User: The target is a bacterial inorganic diphosphatase: MLSRVPADLSSLPSRDPETGDLLAIIETPRGSRNKYAYDPAFHTFRLKNVLPKGSVFPYDFGFIPSTKADDDDPVDVLVLLDEEIPVGCAITVRLIGAIEAEQRKHGKEWIRNDRLIAIASHAHLHGEVESLKEINPRLIQEIEEFFIQYEKLSGKDFRIVGRCGPKSAQKLLEAGAQRWAKNPTATCSQTLLSAEKDG
The starting design is a 78-residue minibinder: GARLKLNEPQARAIAQQAQIYFKDERDRDRMFELLDRVAEARRPVALTGDEAEAIRALFAFIDKANGTDGFFSLIEDD

Backbone model:
């Protein structure tokens, strides 16, 4: 029975087995007005939303496989790269920090919904950056403002609670990995019971 | 001897990573059969020496590749 189950991108190793480098699976490319997200039940990517005219994702957005955030979806990552990455592509990345945030649906409690920030392993732009503090703070502010507006249009409040460097981001990732190890694959049941999806 | 108990979500996640770890199709098939047996069992399954060796190697891979330390603890020694 287990040998007949299709491959699940959300359950790939978090790290490349040959190099040990962190893997990100790209859901929504940089510059896309379309929001795509991986659907584990369909084993493919689905169009979730179309942003208003003039609004696009500022950088490649995806997830770290074999992780679970507080909302039971994989941990989100924004990848700083000078080119867009196709939907479904797995790339190796290096963490430089995180935007620490919380979200809530109307009438619900605030839950953590952080965005890891990473550099693609072979990027020419930002290739020497080791920490989020080395990035122009106006760029980070623009990213934060994008997510606040994007989530608001999706019926959610989203607020920034901080920014952190690579060591703290690594701890956030490890917490997500431990949460996944304790109770993997709950997303499939949640997808079948819920019409709403987070990215 | 070593014993193993998994729920179905654990067995599915482990099977997904086993597809990456085991390059030989016969080794993968044997592991899938073991994982199916363990997932269906009501009680911890006693492992043979070869099964315990394979499971420990796989769990070491999973914990290293995902930055976890929880999978090794799923094996009960007694």
């Amino acid at each position: 029975m287990l040998s007949r189950v299709p491959a699940d991108l959300s359950s790939l190793p978090s790290r490349d087995p040959e190099t040990g480098d962190l893997l990100a699976i790209i859901e929504t490319p940089r510059g896309s007005r379309n929001k795509y997200a991986y659907d584990p039940a369909f084993h493919t990517f689905r169009l979730k939303n179309v942003l208003p005219k003039g609004s696009v994702f500022p950088y490649d957005f995806g997830f770290i496989p074999s992780t679970k955030a507080d909302d039971d979806d994989p941990v989100d990552v924004l990848v700083l790269l000078d080119e867009e990455i196709p939907v479904g592509c797995a790339i190796t990345v290096r963490l430089i920090g995180a935007i620490e945030a919380e979200q809530r649906k109307h009438g619900k409690e605030w839950i953590r919904n952080d965005r890891l920030i990473a550099i693609a392993s072979h990027a020419h732009l930002h290739g020497e950056v080791e920490s989020l503090k080395e990035i122009n703070p106006r760029l980070i502010q623009e990213i934060e403002e994008f997510f606040i507006q994007y989530e608001k249009l999706s019926g959610k409040d989203f607020r920034i609670v901080g920014r952190c460097g690579p060591k703290s981001a690594q701890k956030l990732l490890e917490a997500g990995a431990q949460r996944w190890a304790k109770n993997p694959t709950a997303t499939c049941s949640q997808t079948l019971l819920s019409a709403e999806k987070d990215g | 001897g070593a014993r193993l108990k998994l729920n179905e979500p654990q067995a599915r996640a482990i099977a997904q990573q086993a597809q990456i770890y085991f390059k030989d199709e016969r080794d993968r098939d044997r592991m899938f059969e073991l994982l199916d047996r363990v997932a269906e069992a009501r009680r911890p399954v006693a492992l043979t020496g070869d099964e315990a060796e394979a499971i420990r190697a796989l769990f070491a891979f999973i914990d290293k590749a995902n930055g976890t330390d929880g999978f090794f603890s799923l094996i009960e020694d007694d």
Where does it sit?

Advisor: Its three helices meet the target's N-terminal stretch, from Met1 to Pro17, and reach target Ser66. Helices 1 and 3 and the following loop also cover a target patch from Ala177 to Pro184. All structures and binding effects here are computed predictions, not experimental findings. Each mutant is compared with the baseline, the best design so far, and its swaps are kept only if it does better.

User: In the binder, Gln16 hydrogen-bonds to the backbone of target Pro6 and Asp8, and Asp36 to that of Met1 and Leu2. Are Gln16 to Ile and Asp36 to Glu likely to make it stickier?

Advisor: No, it is predicted to be less sticky. Ile16 lies against target Val5, Asp8 and Ser11, while Glu36 only grazes Met1. Both lose their hydrogen bonds, so the cost can't be assigned to either.

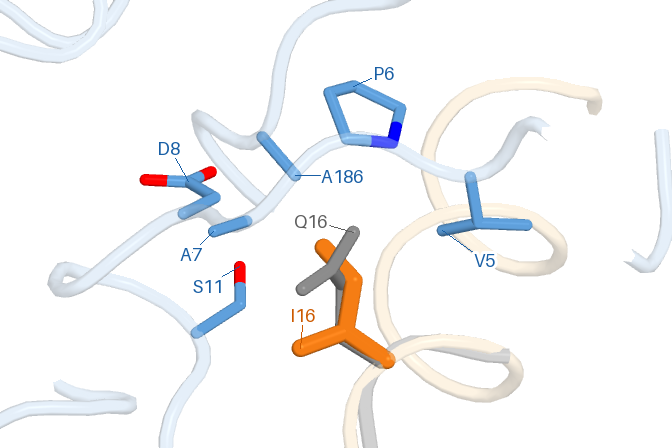
Gln16 to Ile near target Val5, Asp8 and Ser11, with the old side chain gray, the new orange and the target blue. Each close-up shows one of several predicted models, with close polar atoms joined by dashes; the text follows the consensus of the predictions, so the two can differ.

User: Estimate whether Gln16 to Thr, replacing that same helix 1 hydrogen-bond partner, improves, impairs or maintains binding.

Advisor: It likely maintains predicted binding. Thr16 bonds to the backbone of target Asp8 and touches Ser11 and Leu12, so its hydroxyl may stand in for the amide.

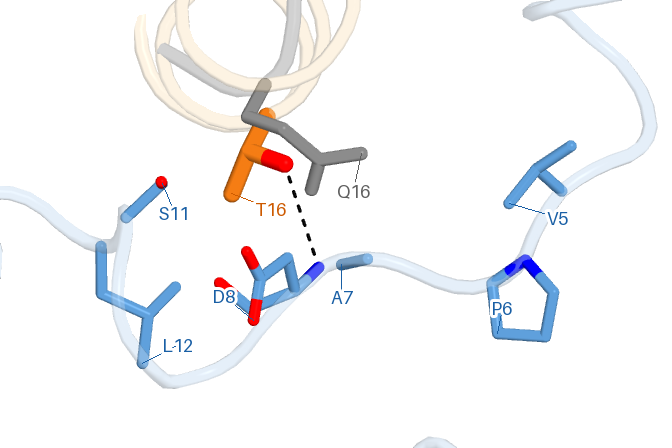
Gln16 to Thr near target Asp8, Ser11 and Leu12.

User: Gln17 hydrogen-bonds to target Ser66 and the backbone of Ser11 and Leu12; binder Asp69 bonds to target Gln178. Any binding benefit from Gln17 to Arg with Asp69 to Phe?

Advisor: None. The pair is a large predicted liability, with no reliable placement. Arginine may not fit glutamine's polar network, though Phe69 could also contribute.

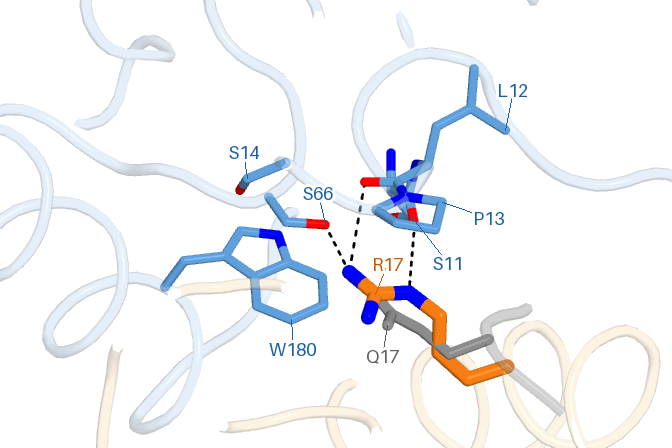
Gln17 to Arg near target Ser11, Leu12 and Ser66.

User: Ile62, in helix 3, rests on target Trp180. Is Ile62 to Trp likely to make the binder stickier?

Advisor: No, expect it to be less sticky. Its position on the target becomes uncertain; perhaps the indole is too bulky here.

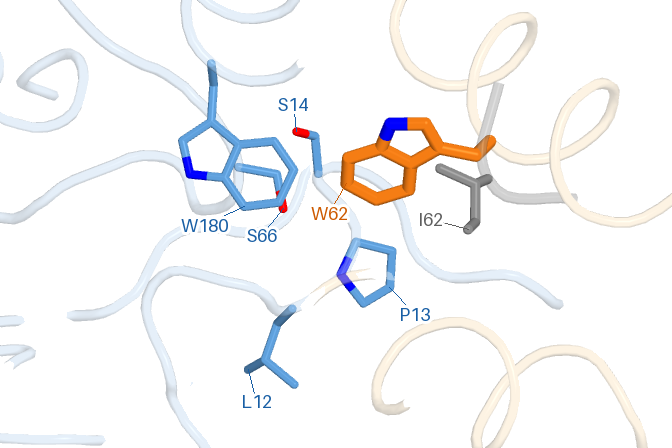
Ile62 to Trp near target Pro13, Ser66 and Trp180.

User: In helix 2, Phe32 touches target Ser3, and Asp36 bonds to the target's first two residues. Estimate the effect of Phe32 to Leu with Asp36 to Gly.

Advisor: Binding is predicted to hold. Leu32 still meets target Ser3, while Gly36 hardly reaches Leu2, suggesting that the aspartate's bonds are dispensable.

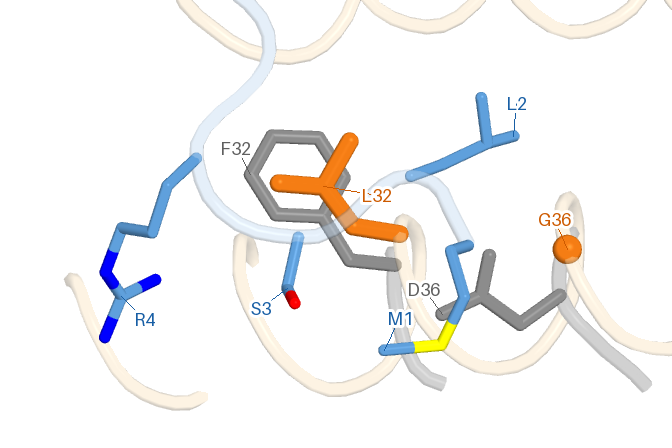
Phe32 to Leu and Asp36 to Gly near target Met1, Leu2 and Ser3.

User: Gln16 bonds to the target backbone, and loop residue Phe71 covers target Trp180 and Ala181. Any benefit from Gln16 to Arg with Phe71 to His?

Advisor: None. It's a predicted liability. No dependable arrangement emerges, so contacts can't explain which swap hurts.

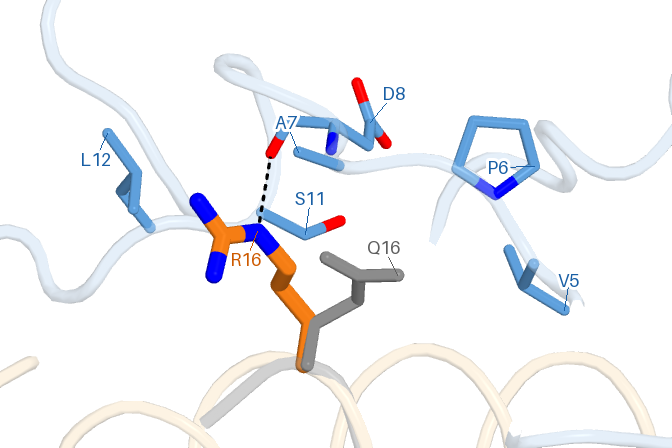
Gln16 to Arg near target Pro6, Asp8 and Ser11.

User: Ala65, in helix 3, shares a backbone hydrogen bond with target Arg15. Is Ala65 to Val, plus Gln16 to Thr beside target Asp8, likely to make the binder stickier?

Advisor: Yes, it is predicted to be stickier, and becomes the baseline. Val65 keeps that bond, adds a backbone bond to target Ser14 and nestles against Pro13 and Pro17. Since Thr16 alone is neutral, valine's nonpolar fit against the proline rings probably supplies the gain.

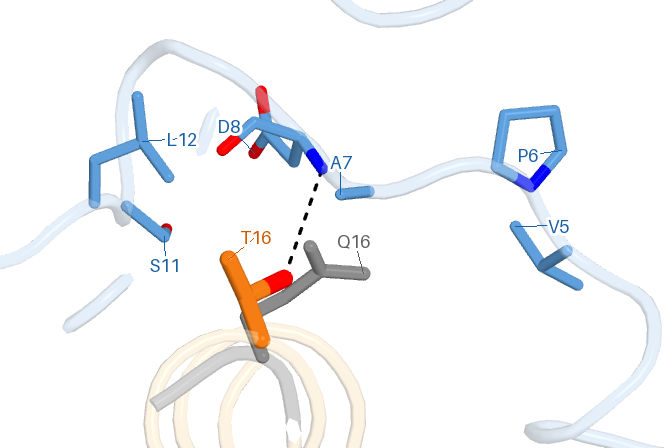
Gln16 to Thr beside target Asp8, Ser11 and Leu12.

User: Ala11 just brushes target Leu2, while Gln17 bonds to target Ser11, Leu12 and Ser66. Estimate the effect of Ala11 to Glu with Gln17 to Arg.

Advisor: It likely impairs modelled binding severely, leaving no settled pose. This second mutant containing Arg17 points toward that residue without isolating it.

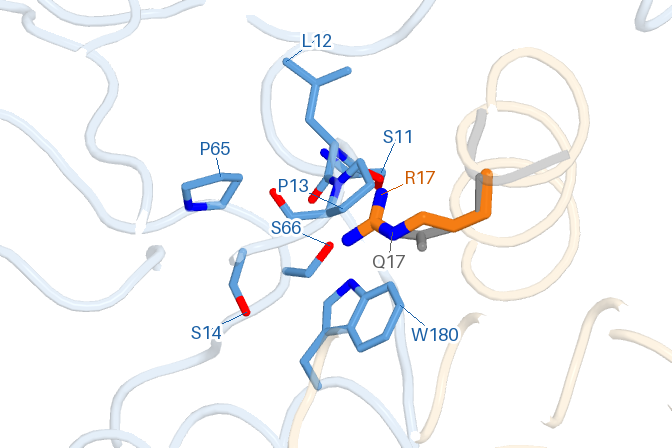
Gln17 to Arg, overlaid on the earlier design's pose, near target Ser11, Leu12 and Ser66.

User: Asp36 touches target Met1 and bonds to the Leu2 backbone. Any benefit from Asp36 to Ala?

Advisor: No predicted benefit, no harm. Ala36 still touches target Leu2. The lost bond may be worth little at a chain end, where water can compete.

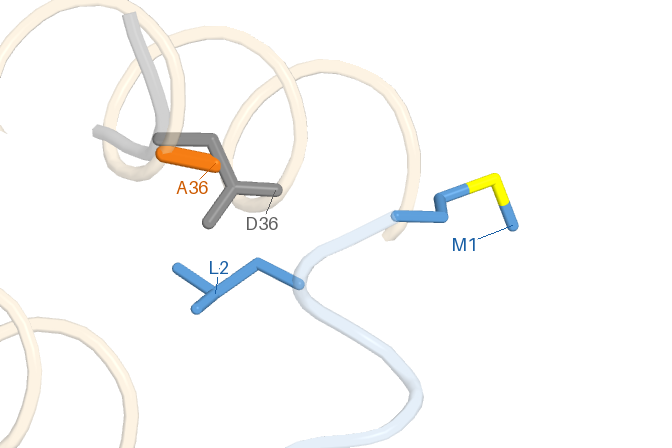
Asp36 to Ala near target Met1 and Leu2.

User: Ala13, in helix 1, sits on target Pro184, and Phe71 on target Trp180 and Ala181. Are Ala13 to Met and Phe71 to Leu likely to add stickiness?

Advisor: No, the predicted grip is weaker. Met13 meets target Ser11 and Trp180 instead, and Leu71 scarcely reaches Ala181. Nearby hydrogen bonds rearrange, so the longer methionine may shift the fit.

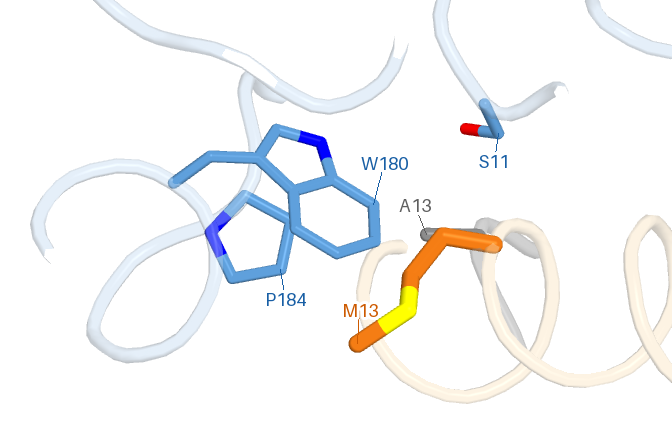
Ala13 to Met near target Ser11, Trp180 and Pro184.

User: Thr16 bonds to the backbone of target Asp8, and Ala13 touches target Pro184. Estimate the effect of Ala13 to Leu with Thr16 to Phe.

Advisor: Predicted binding is greatly impaired, and the placement is unreliable. Two larger side chains may crowd this face of helix 1, and phenylalanine lacks threonine's hydroxyl.

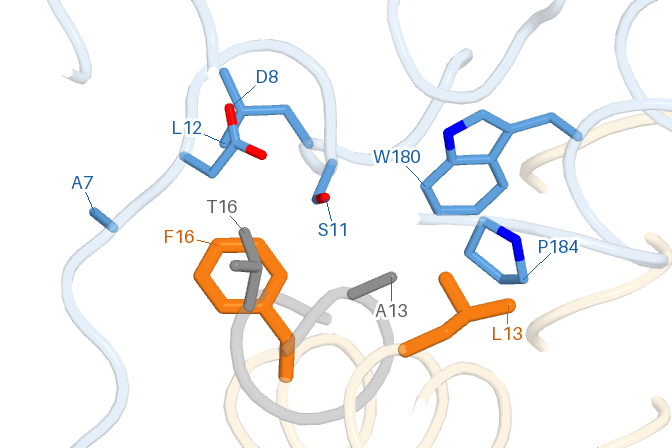
Ala13 to Leu and Thr16 to Phe near target Asp8, Ser11 and Pro184.

User: Ile62 and Phe71 both contact target Trp180. Any benefit from Ile62 to Phe with Phe71 to Leu?

Advisor: None, it's a predicted liability. Phe62 stays on target Trp180, but Leu71 finds no lasting contact, and binder Asn66 loses target Ser66 and Trp180. The added ring may disturb its neighbours.

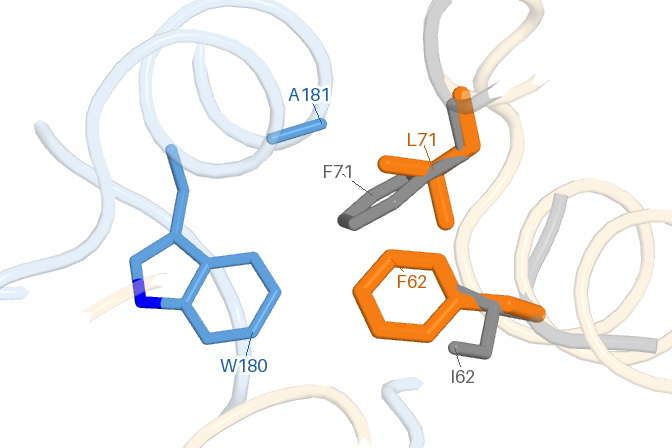
Ile62 to Phe and Phe71 to Leu near target Trp180 and Ala181.

User: Gln17 bridges target Ser11, Leu12 and Ser66, while binder Ile75 has no consistent partner. Are Gln17 to Arg and Ile75 to Glu likely to make it stickier?

Advisor: No, expect it to be far less sticky, again without a trustworthy pose. Arg17 fares badly with three different companions, which suggests the site needs glutamine's neutral amide.

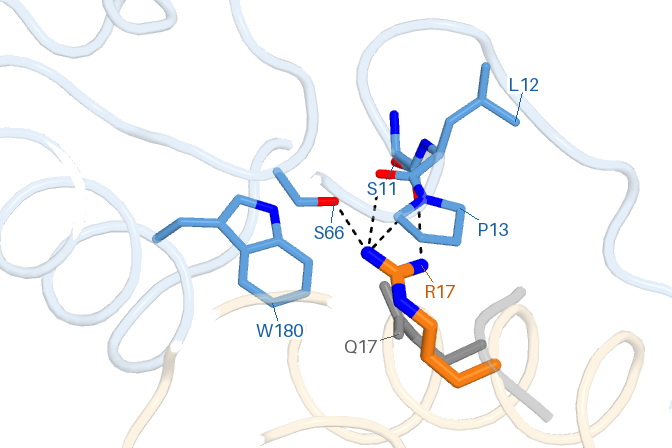
Gln17 to Arg near target Leu12, Ser66 and Trp180.

User: In the binder's loop, Thr68 touches target Ala177, Gln178 and Ala181, and Phe71 covers target Trp180 and Ala181. Estimate the effect of Thr68 to Leu with Phe71 to Ala.

Advisor: Predicted binding improves greatly, and both join the baseline. Leu68 spans target Ala177, Gln178 and Trp180, while Ala71 only skims Ala181. Binder Phe72 and Ala13 now reach target Trp180, though Asp69 loses its bond to target Gln178. Leucine may add nonpolar cover while alanine makes room, but their shares are unresolved.

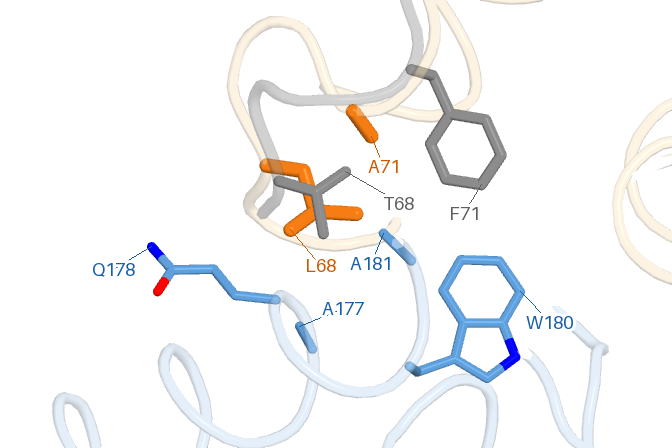
Thr68 to Leu and Phe71 to Ala near target Ala177, Gln178, Trp180 and Ala181.

User: Any benefit from Leu68 to Lys, on that same target helix?

Advisor: None. It's a large predicted liability. Lys68 keeps target Ala177 and Gln178 but loses Trp180, and binder Val65 and Asn66 each lose a hydrogen bond. A charged tip probably suits this nonpolar patch poorly.

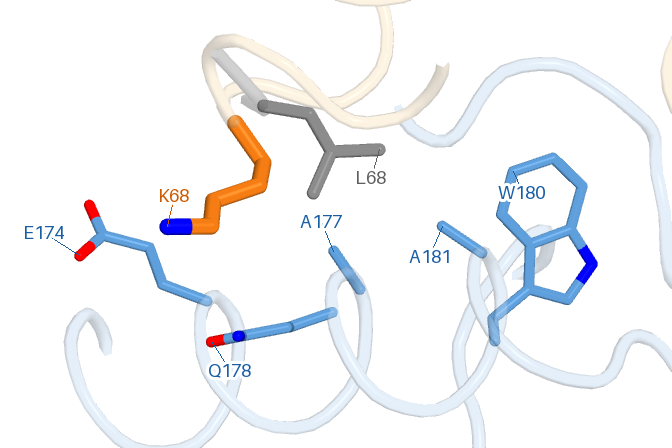
Leu68 to Lys near target Ala177, Gln178 and Trp180.

User: Gln10, in helix 1, leans on target Pro184. Is Gln10 to His likely to make the binder stickier?

Advisor: Yes, it is predicted to be stickier, so His10 enters the baseline. It keeps target Pro184 and hydrogen-bonds to the backbone of Ala181 and Lys182, plausibly securing the end of that helix.

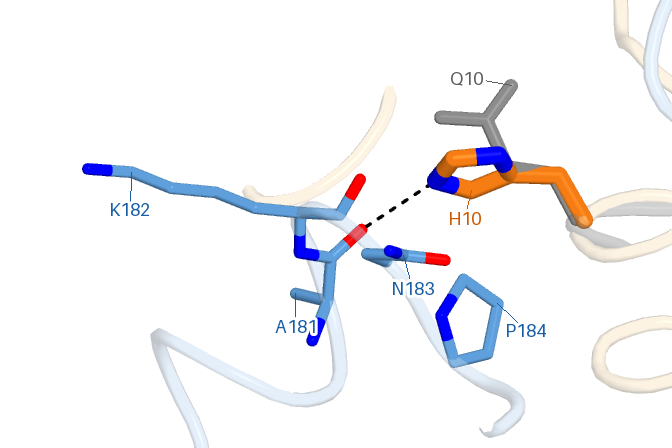
Gln10 to His near target Ala181, Lys182 and Pro184.

User: Ala13 touches target Trp180 and Pro184; binder Arg42 makes no stable contact. Estimate the effect of Ala13 to His with Arg42 to Thr.

Advisor: It likely impairs computed binding severely. Thr42 stays unengaged. His13 gains hydrogen bonds to target Ser11 and Trp180, but binder Gln17 loses its hold on target Leu12 and Trp180. Bulk here may cost more than the new bonds repay.

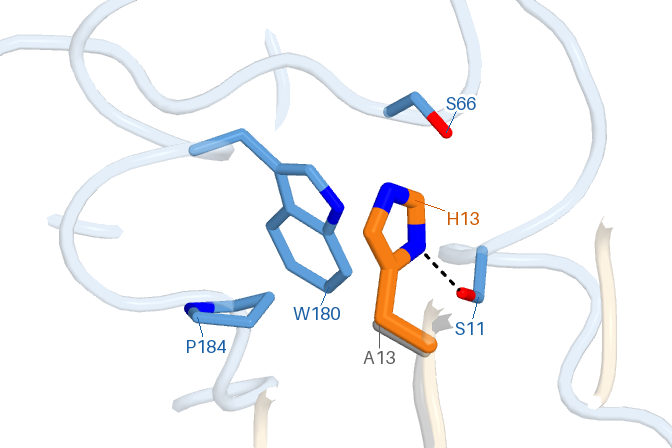
Ala13 to His near target Ser11, Trp180 and Pro184.

User: Val65 sits against target Pro13 and Pro17. Any benefit from Val65 to Ile, with the unengaged Arg42 to Glu?

Advisor: None, it's a predicted liability. Ile65 keeps both prolines and adds packing against target Arg15, but loses one backbone bond to Ser14. Glu42 has no steady partner. Either size or the charge reversal could be responsible.

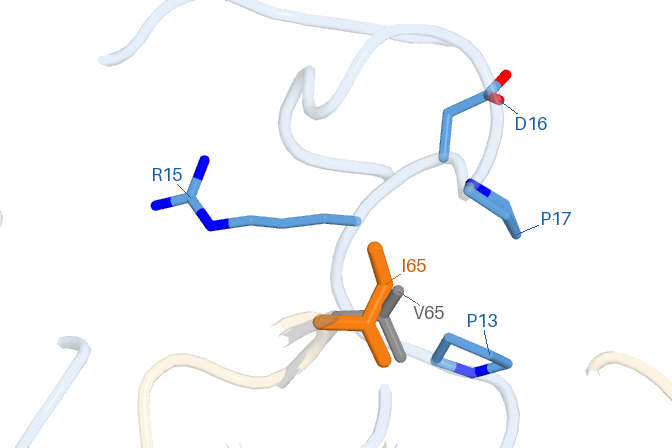
Val65 to Ile near target Pro13, Arg15 and Pro17.

User: Which design is best overall?

Advisor: The baseline carrying His10, Thr16, Val65, Leu68 and Ala71, predicted to bind far better than the start: GARLKLNEPHARAIATQAQIYFKDERDRDRMFELLDRVAEARRPVALTGDEAEAIRALFAFIDKVNGLDGAFSLIEDD

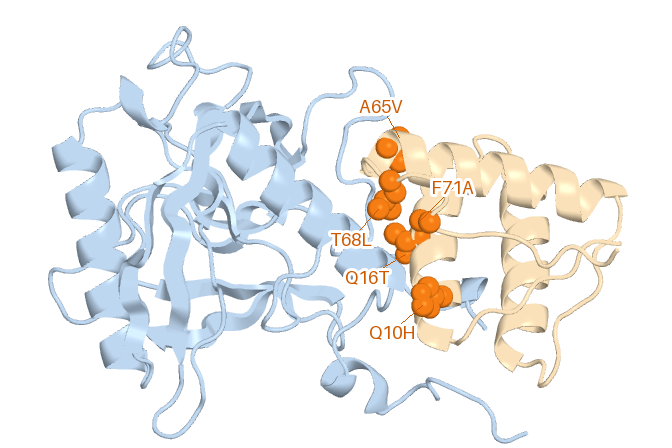
The final complex, with the target pale blue, the binder pale orange and changed side chains as orange spheres.

User: What does this target want from a binder?

Advisor: On helix 1, the predictions favor polar side chains that bond to the target backbone, namely His10 and Gln17, alongside a small Ala13 and either Thr or Gln at 16. They favor Val65 against target Pro13 and Pro17, and nonpolar cover for target Trp180 from binder Leu68 and Phe72, with a small Ala71 beside them. Binder positions 32 and 36 tolerate smaller residues.

They disfavor lysine at 68 and aromatic replacements for Ile62. Arginine at 17 and larger residues at 13 also look best avoided, although that evidence comes only from paired swaps.